# Substitutions in a nanobody against a YCII-related domain-containing protein

Target, a YCII-related domain-containing protein: MTTDGKVAAQRYLISFDDGAMDSIPEEDLPSVGEAAHKVLRDAKAAGVWIFGCGVGRQQSTIVATDGTITAGPVQETKAVIGGFSIIEVSSREEAHIWAARFAAACRCAQEVREIMFDPES

Starting nanobody: QVQLVESGGGLVQPGGSLRLSCAASGRGFDLAIMNWVRQPPGKGLEWVSGISSSEDITTYADSVEGRFTIIRDNDKKMVYLQMTSLKTEDTAVYYCARTYFGFNRYLYEGQGTQVTVSS

Computed backbone of the complex, before any changes:
Amino acid sequence: MTTDGKVAAQRYLISFDDGAMDSIPEEDLPSVGEAAHKVLRDAKAAGVWIFGCGVGRQQSTIVATDGTITAGPVQETKAVIGGFSIIEVSSREEAHIWAARFAAACRCAQEVREIMFDPES
Amino acid sequence: QVQLVESGGGLVQPGGSLRLSCAASGRGFDLAIMNWVRQPPGKGLEWVSGISSSEDITTYADSVEGRFTIIRDNDKKMVYLQMTSLKTEDTAVYYCARTYFGFNRYLYEGQGTQVTVSS
Repeated sequence: MTTDGKVAAQRYLISFDDGAMDSIPEEDLPSVGEAAHKVLRDAKAAGVWIFGCGVGRQQSTIVATDGTITAGPVQETKAVIGGFSIIEVSSREEAHIWAARFAAACRCAQEVREIMFDPES
Repeated sequence: QVQLVESGGGLVQPGGSLRLSCAASGRGFDLAIMNWVRQPPGKGLEWVSGISSSEDITTYADSVEGRFTIIRDNDKKMVYLQMTSLKTEDTAVYYCARTYFGFNRYLYEGQGTQVTVSS
């Protein structure tokens, strides 16, 4: 990273699996959504927000290397993403702080993975 | 709980227009992202359009872009779908549905309203 008193920003994928929010009572969903929106707005204000949203429960499609389209998920699917956020922060510790806020707002655990750097991304 | 009641469907000729209504009652409407979804005969549910809780951000499926307009009135707890240039492919039962940011499912509570487009 940098050595000029700044740490280079890195992107993190913060995600939860489909099903992780199923136990939330329906009457609570408006307040959960508002809490999650607040975290998003704070992340934007802090300049760390890249993108994110819920990923709708659905029948997926698979596009093969020859362009053939079939019904998903792939045969060996172990987890289906239910939602995600991509943030850019200066440390894994900072990423965990944001993930904790999303975990509290969404009432489900958030998995944190560093996104590999690619200068063309 | 939010209860949703759809209305305004009917039989119309290709090229015609209809306006669907969705009346909401109970709590939670003000914060919901509201959507129209449809079920064509013998097929699964297909997303049509969505509108933010603030009323100002709308999205449309490619198949209806430019022909359908979603409208929301938070004071009256109403969602509308103004449909124009209707095609036979638009024949379906139309449901309004809600979701919330970060949540990954649509919530349906109404019986839907039938739209039939045929000459």

The site combines helices, strands and loops. The nanobody's CDR3 loop lays aromatic rings against target residues including Leu29 and Leu40, while binder Arg98 and Arg105 form salt bridges with target Glu26 and Asp22. Numbering is sequential along each chain and follows no antibody scheme.

All structures and binding outcomes here are computed predictions, not measurements. Each variant is built on and compared with the current lead, initially the starting nanobody.

## Phenylalanine 101 to glutamine

Binder Phe101 rests against target Ala36, His37, Leu40 and Cys53. With glutamine, predicted affinity falls sharply, and the complex cannot be placed reliably. A polar amide probably makes a poor replacement for a ring on this largely hydrophobic patch.

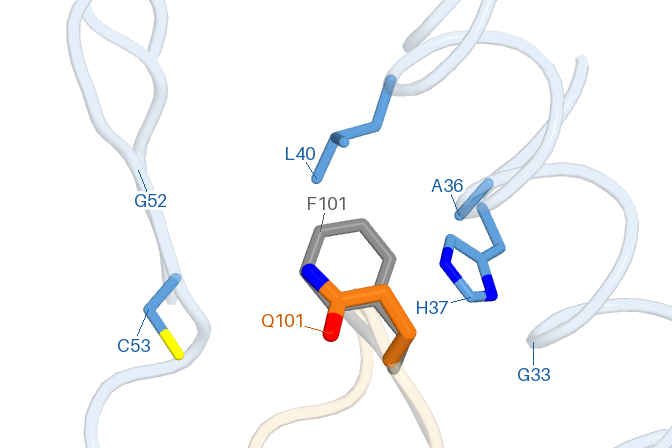
Phenylalanine 101 to glutamine, with the old side chain gray, the new one orange, and target residues including Ala36, His37 and Leu40 blue. Each close-up shows one of several predicted models, with close polar atoms joined by dashes; some don't hold up in repeat predictions, and the text doesn't count them.

## Asparagine 104 to isoleucine

Binder Asn104 hydrogen-bonds to target Asp18, pairs backbones with Arg57 and touches Gly82. The isoleucine variant scores below the current lead. Its binding geometry is uncertain, but losing the amide that bonds to Asp18 is a likely cost.

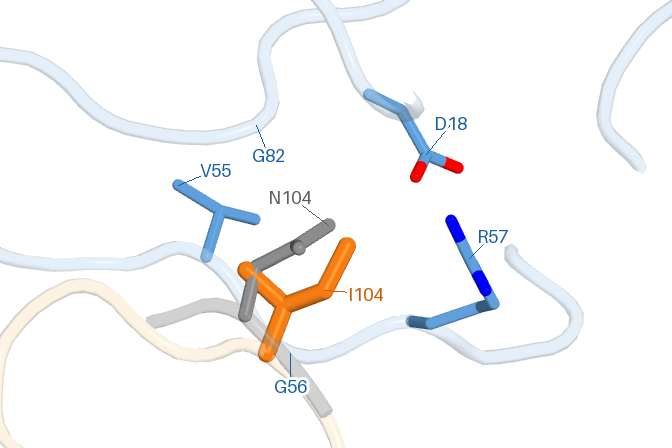
Asparagine 104 to isoleucine, near target Asp18, Arg57 and Gly82.

## Phenylalanine 103 to methionine

The binder's Phe103 lies on target Met21 and Leu29. Methionine leaves predicted affinity essentially unchanged and is not adopted. It reaches the same residues, suggesting that a flexible hydrophobic chain can stand in for this ring.

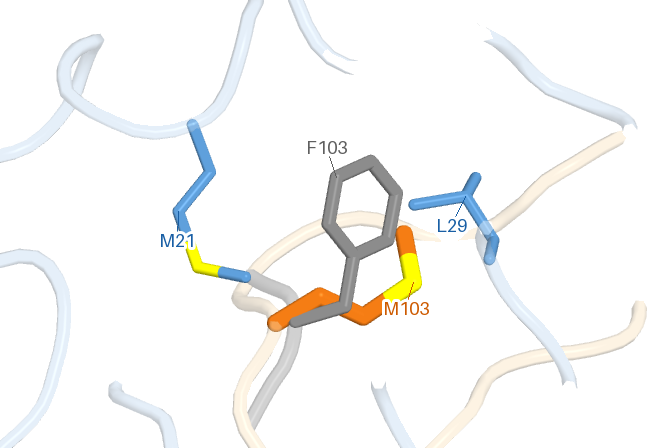
Phenylalanine 103 to methionine, beside target Met21 and Leu29.

## Phenylalanine 103 to lysine and asparagine 104 to leucine

This pair replaces the binder's ring on target Met21 and Leu29 and its amide at Asp18. The variant scores far below the current lead, with no dependable placement. Charge on a hydrophobic patch and lost hydrogen bonding could both contribute.

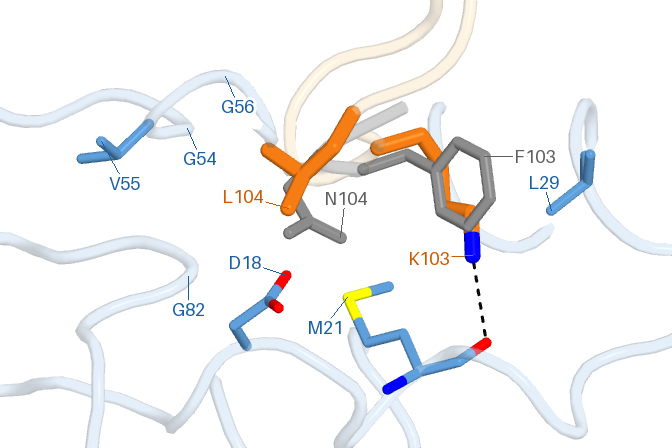
Phenylalanine 103 to lysine and asparagine 104 to leucine, with target Asp18, Met21 and Leu29.

## Tyrosine 100 to aspartate and phenylalanine 101 to tyrosine

Binder Tyr100 covers target Leu29 and Pro30, and Phe101 occupies the patch around target Leu40. Predicted affinity falls steeply, and no clear binding mode emerges. Aspartate removes hydrophobic surface and the added hydroxyl may be hard to bury, but their effects cannot be separated.

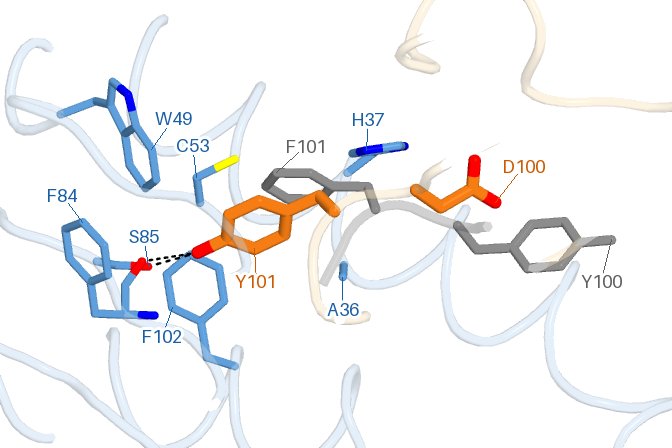
Tyrosine 100 to aspartate and phenylalanine 101 to tyrosine, with target Ala36, His37 and Cys53.

## Tyrosine 100 to isoleucine

Here only the binder's ring over target Leu29 and Pro30 changes. Isoleucine scores far below the current lead and leaves the docking uncertain. Hydrophobicity alone seems insufficient, perhaps because a short, branched chain cannot cover proline as a flat ring does.

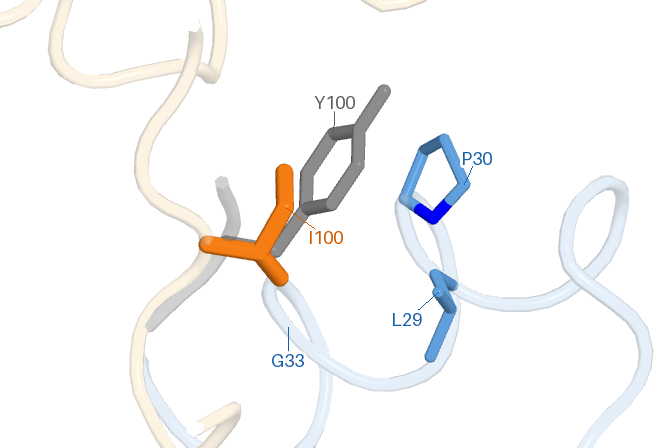
Tyrosine 100 to isoleucine, beside target Leu29, Pro30 and Gly33.

## Leucine 31 to methionine and glycine 102 to aspartate

Binder Leu31 touches target Pro30, while Gly102 only grazes target Phe16, Met21 and Gly54. The variant scores about level with the current lead, which stays.

Met31 reaches target Pro30 and Glu34. Asp102 meets target Phe16 and Cys106 and hydrogen-bonds to the Gly54 backbone, and binder Asn104 gains a bond to the target's Val55 backbone. The cost of stripping water from a carboxylate may cancel these gains.

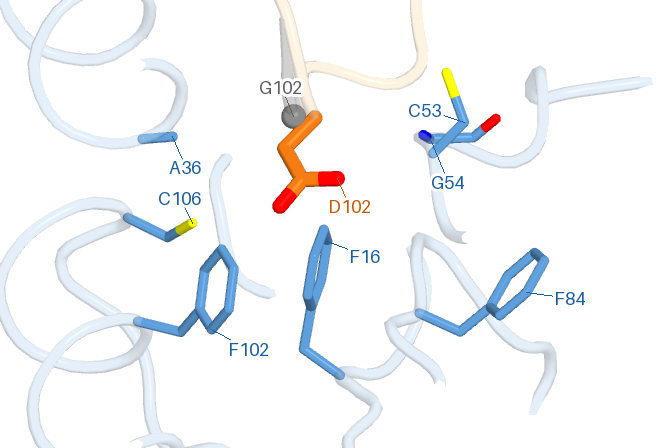
Glycine 102 to aspartate, among target Phe16, Gly54 and Cys106.

## Glycine 28 to tyrosine and leucine 31 to arginine

Both binder positions face target Pro30, which Leu31 contacts and Gly28 merely brushes. Predicted affinity falls. Tyr28 now leans on Pro30 and Arg31 forms a salt bridge with target Glu34, while binder Gln1 loses target Glu27. These contacts do not readily explain the decline.

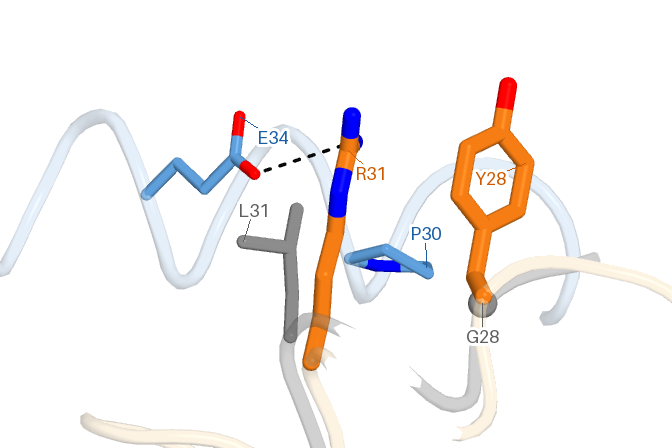
Glycine 28 to tyrosine and leucine 31 to arginine, near target Pro30 and Glu34.

## Phenylalanine 101 to leucine

An aliphatic chain replaces the binder's ring against target Ala36, His37, Leu40 and Cys53. The result scores below the current lead, without a trustworthy bound structure. The loss is milder than with glutamine, suggesting that hydrophobicity helps but the ring's size or shape also matters.

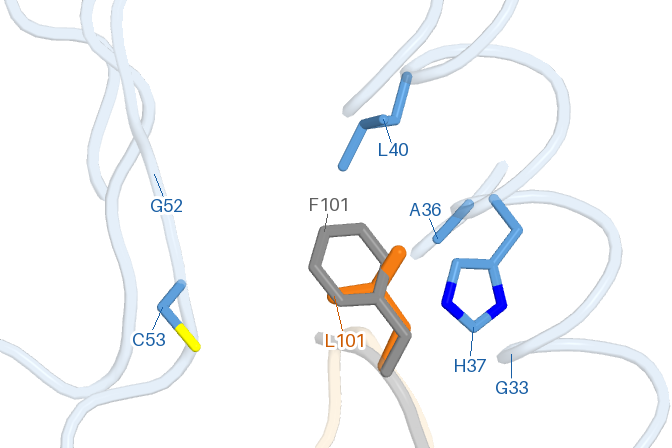
Phenylalanine 101 to leucine, among target Ala36, His37, Leu40 and Cys53.

## Tyrosine 100 to phenylalanine and glycine 102 to methionine

Binder Tyr100 sits on target Leu29 and Pro30, and Gly102 makes scant contact near target Phe16. Predicted affinity rises sharply, and this variant becomes the current lead.

Phe100 keeps the tyrosine's partners, while Met102 nestles among target Phe16, Ala36, Cys53, Phe102 and Cys106. Binder Asn104 gains the hydrogen bond to the target's Val55 backbone, and binder Gln1 loses target Glu27. Filling a hydrophobic pocket that glycine left empty is a plausible explanation, although neither substitution is tested alone.

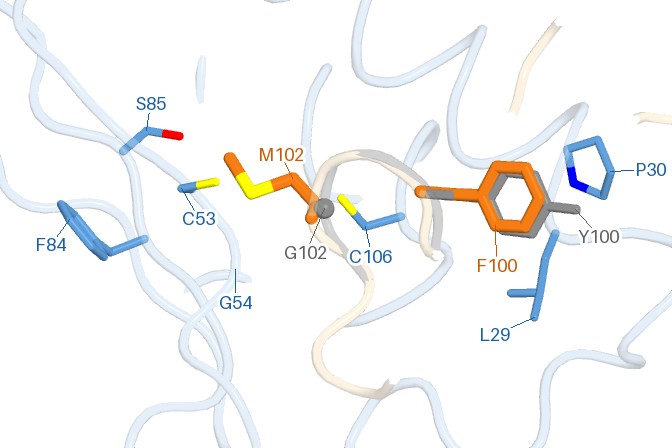
Tyrosine 100 to phenylalanine and glycine 102 to methionine, with target Leu29, Pro30, Cys53 and Cys106.

## Leucine 31 to isoleucine and phenylalanine 100 to methionine

Binder Leu31 and Phe100 share target Pro30, with the ring also touching Leu29. This pair scores below the current lead. Those contacts persist and Ile31 adds target Glu34, but binder Met102 loses target Ala36 and Asn104 loses its bond to target Val55. A ring at 100 may help seat the loop, though either substitution could be responsible.

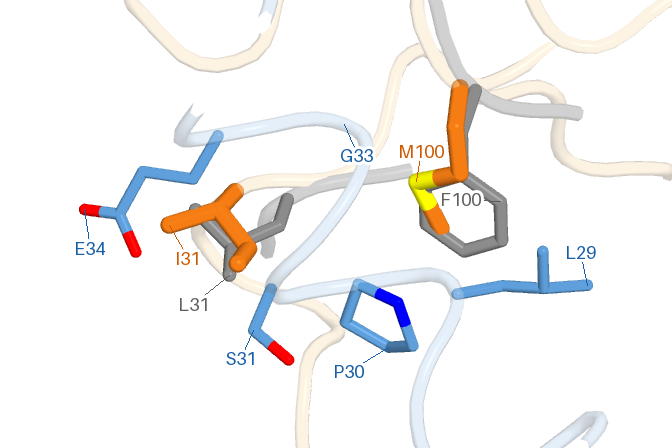
Leucine 31 to isoleucine and phenylalanine 100 to methionine, near target Leu29, Pro30 and Glu34.

## Leucine 31 to lysine

Binder Leu31, against target Pro30, now changes alone. Predicted affinity rises, and lysine joins Phe100 and Met102 in the current lead. Lys31 still touches just Pro30, so contacts do not explain the gain. Attraction to nearby target Glu34 is possible, but no salt bridge is modelled.

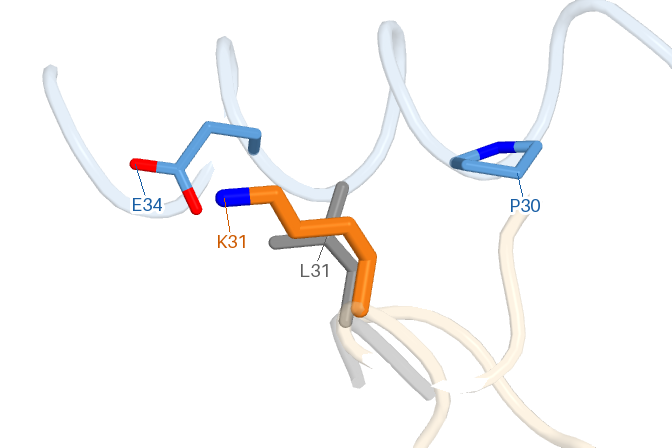
Leucine 31 to lysine, beside target Pro30 and Glu34.

## Asparagine 104 to phenylalanine

In the current lead, Asn104 bonds to target Asp18 and the backbones of Val55 and Arg57, and touches Gly82. Phenylalanine scores far below it. The ring lies instead against target Met21, Leu29, Val32 and Gly33, packing that apparently cannot repay the lost hydrogen bonds.

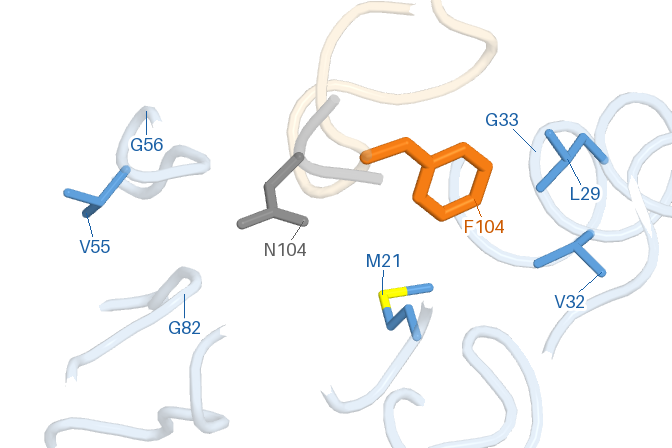
Asparagine 104 to phenylalanine, with target Met21, Leu29, Val32 and Gly33.

## Asparagine 104 to leucine

Leucine is closer in shape to the binder asparagine that bonds to target Asp18, Val55 and Arg57. Predicted affinity falls a long way.

Leu104 fits against target Asp18, Gly54 and Gly82 and keeps the Arg57 backbone pairing, but the other hydrogen bonds disappear. Binder Phe103 and Arg105 also lose their packing on target Met21 and Arg57, respectively. The position seems to need polar chemistry as well as fit.

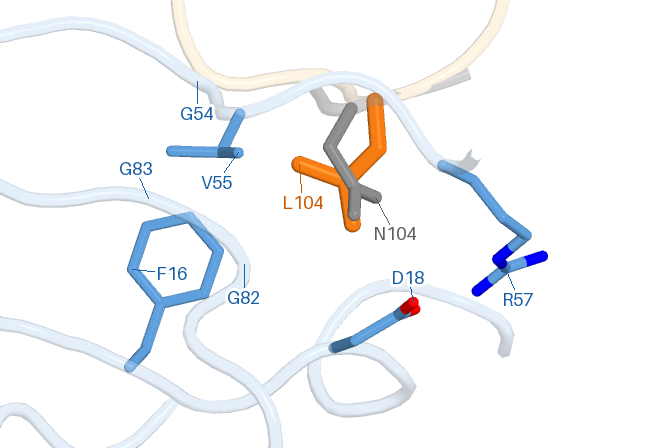
Asparagine 104 to leucine, among target Asp18, Gly54, Arg57 and Gly82.

## Phenylalanine 103 to glutamine

An amide replaces the binder's ring on target Met21 and Leu29. The variant scores below the current lead.

Gln103 keeps both partners and hydrogen-bonds to the Leu29 backbone. Binder Met102 and Leu107 pick up target Phe84 and Leu29, respectively, while Asn104 loses its bond to target Val55. Given the earlier tolerance of methionine, this patch probably prefers a nonpolar partner.

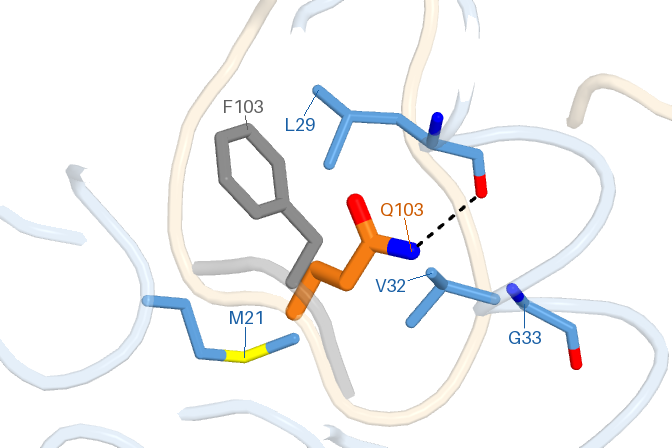
Phenylalanine 103 to glutamine, beside target Met21 and Leu29.

## Asparagine 104 to leucine and arginine 105 to asparagine

Binder Asn104 supplies the hydrogen bonds around target Asp18. Its neighbour Arg105 pairs with target Asp22 and lies against the like-charged Arg57. With both replaced, predicted affinity falls heavily.

The nanobody shifts: Leu104 moves onto target Met21 and Leu29, and Asn105 hardly reaches Asp22 or Arg57. Met102 trades target Phe16 for Trp49, Gly52 and a backbone bond with Gly54, while Lys31 and Phe101 lose target Pro30 and Cys53. Lost polar anchoring is a likely cause, but Leu104 alone is already very costly, so Arg105's contribution is unclear.

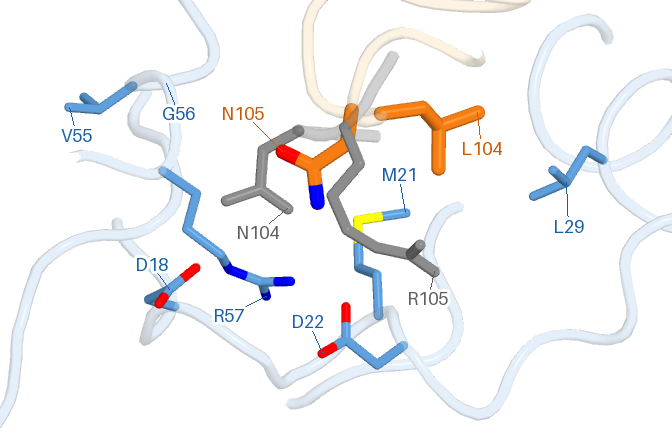
Asparagine 104 to leucine and arginine 105 to asparagine, with target Asp18, Met21, Asp22 and Arg57.

## Methionine 102 to isoleucine and asparagine 104 to valine

In the current lead, Met102 contacts target Phe16, Cys53 and Cys106, and Asn104 bonds to target Asp18, Val55 and Arg57. This variant scores far below the lead and yields no reliable complex. Losing the amide could account for that, so isoleucine's effect remains unknown.

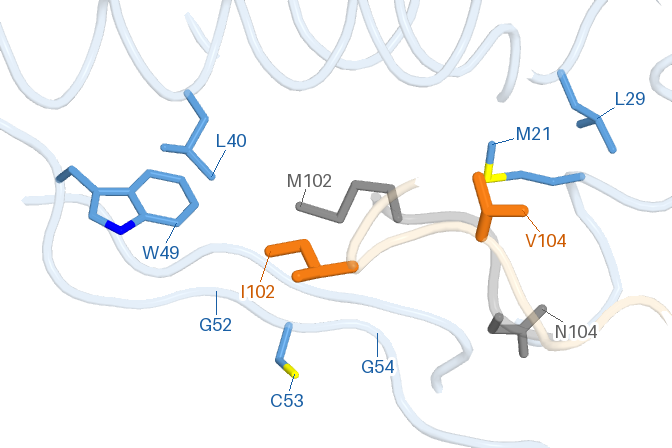
Methionine 102 to isoleucine and asparagine 104 to valine, with target Met21, Leu29, Trp49 and Cys53.

## The final design and what the target wants

The best design carries leucine 31 to lysine, tyrosine 100 to phenylalanine and glycine 102 to methionine. It scores far above the starting nanobody, and its interface is predicted with confidence.

Final nanobody: QVQLVESGGGLVQPGGSLRLSCAASGRGFDKAIMNWVRQPPGKGLEWVSGISSSEDITTYADSVEGRFTIIRDNDKKMVYLQMTSLKTEDTAVYYCARTFFMFNRYLYEGQGTQVTVSS

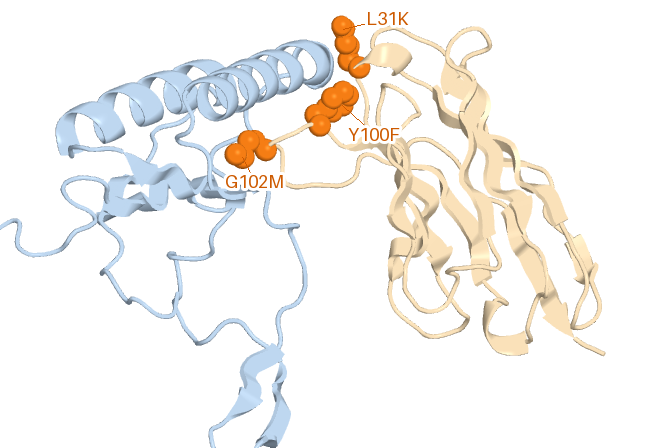
The final complex, with the target pale blue, the binder pale orange and the substituted side chains as orange spheres.

The predictions favor a hydrophobic stretch at binder positions 100 to 103, followed by a polar anchor. They prefer an aromatic ring at 100 over target Leu29 and Pro30, and phenylalanine at 101 against target Ala36, His37, Leu40 and Cys53. Methionine at 102, reaching target Phe16 and Cys106, gives the largest gain when introduced together with Phe100. Position 103 accepts phenylalanine or methionine.

The favored anchor is binder Asn104, bonded to target Asp18 and the nearby backbone. Lysine is preferred to leucine at binder position 31, and the salt bridges from binder Arg98 and Arg105 remain, though neither is tested alone.

The predictions argue against hydrophobic replacements at 104, glutamine at 101 or 103, and removing the rings at 100 or 101. Extra contacts alone do not ensure higher predicted affinity: each side chain's chemistry should match the patch it covers.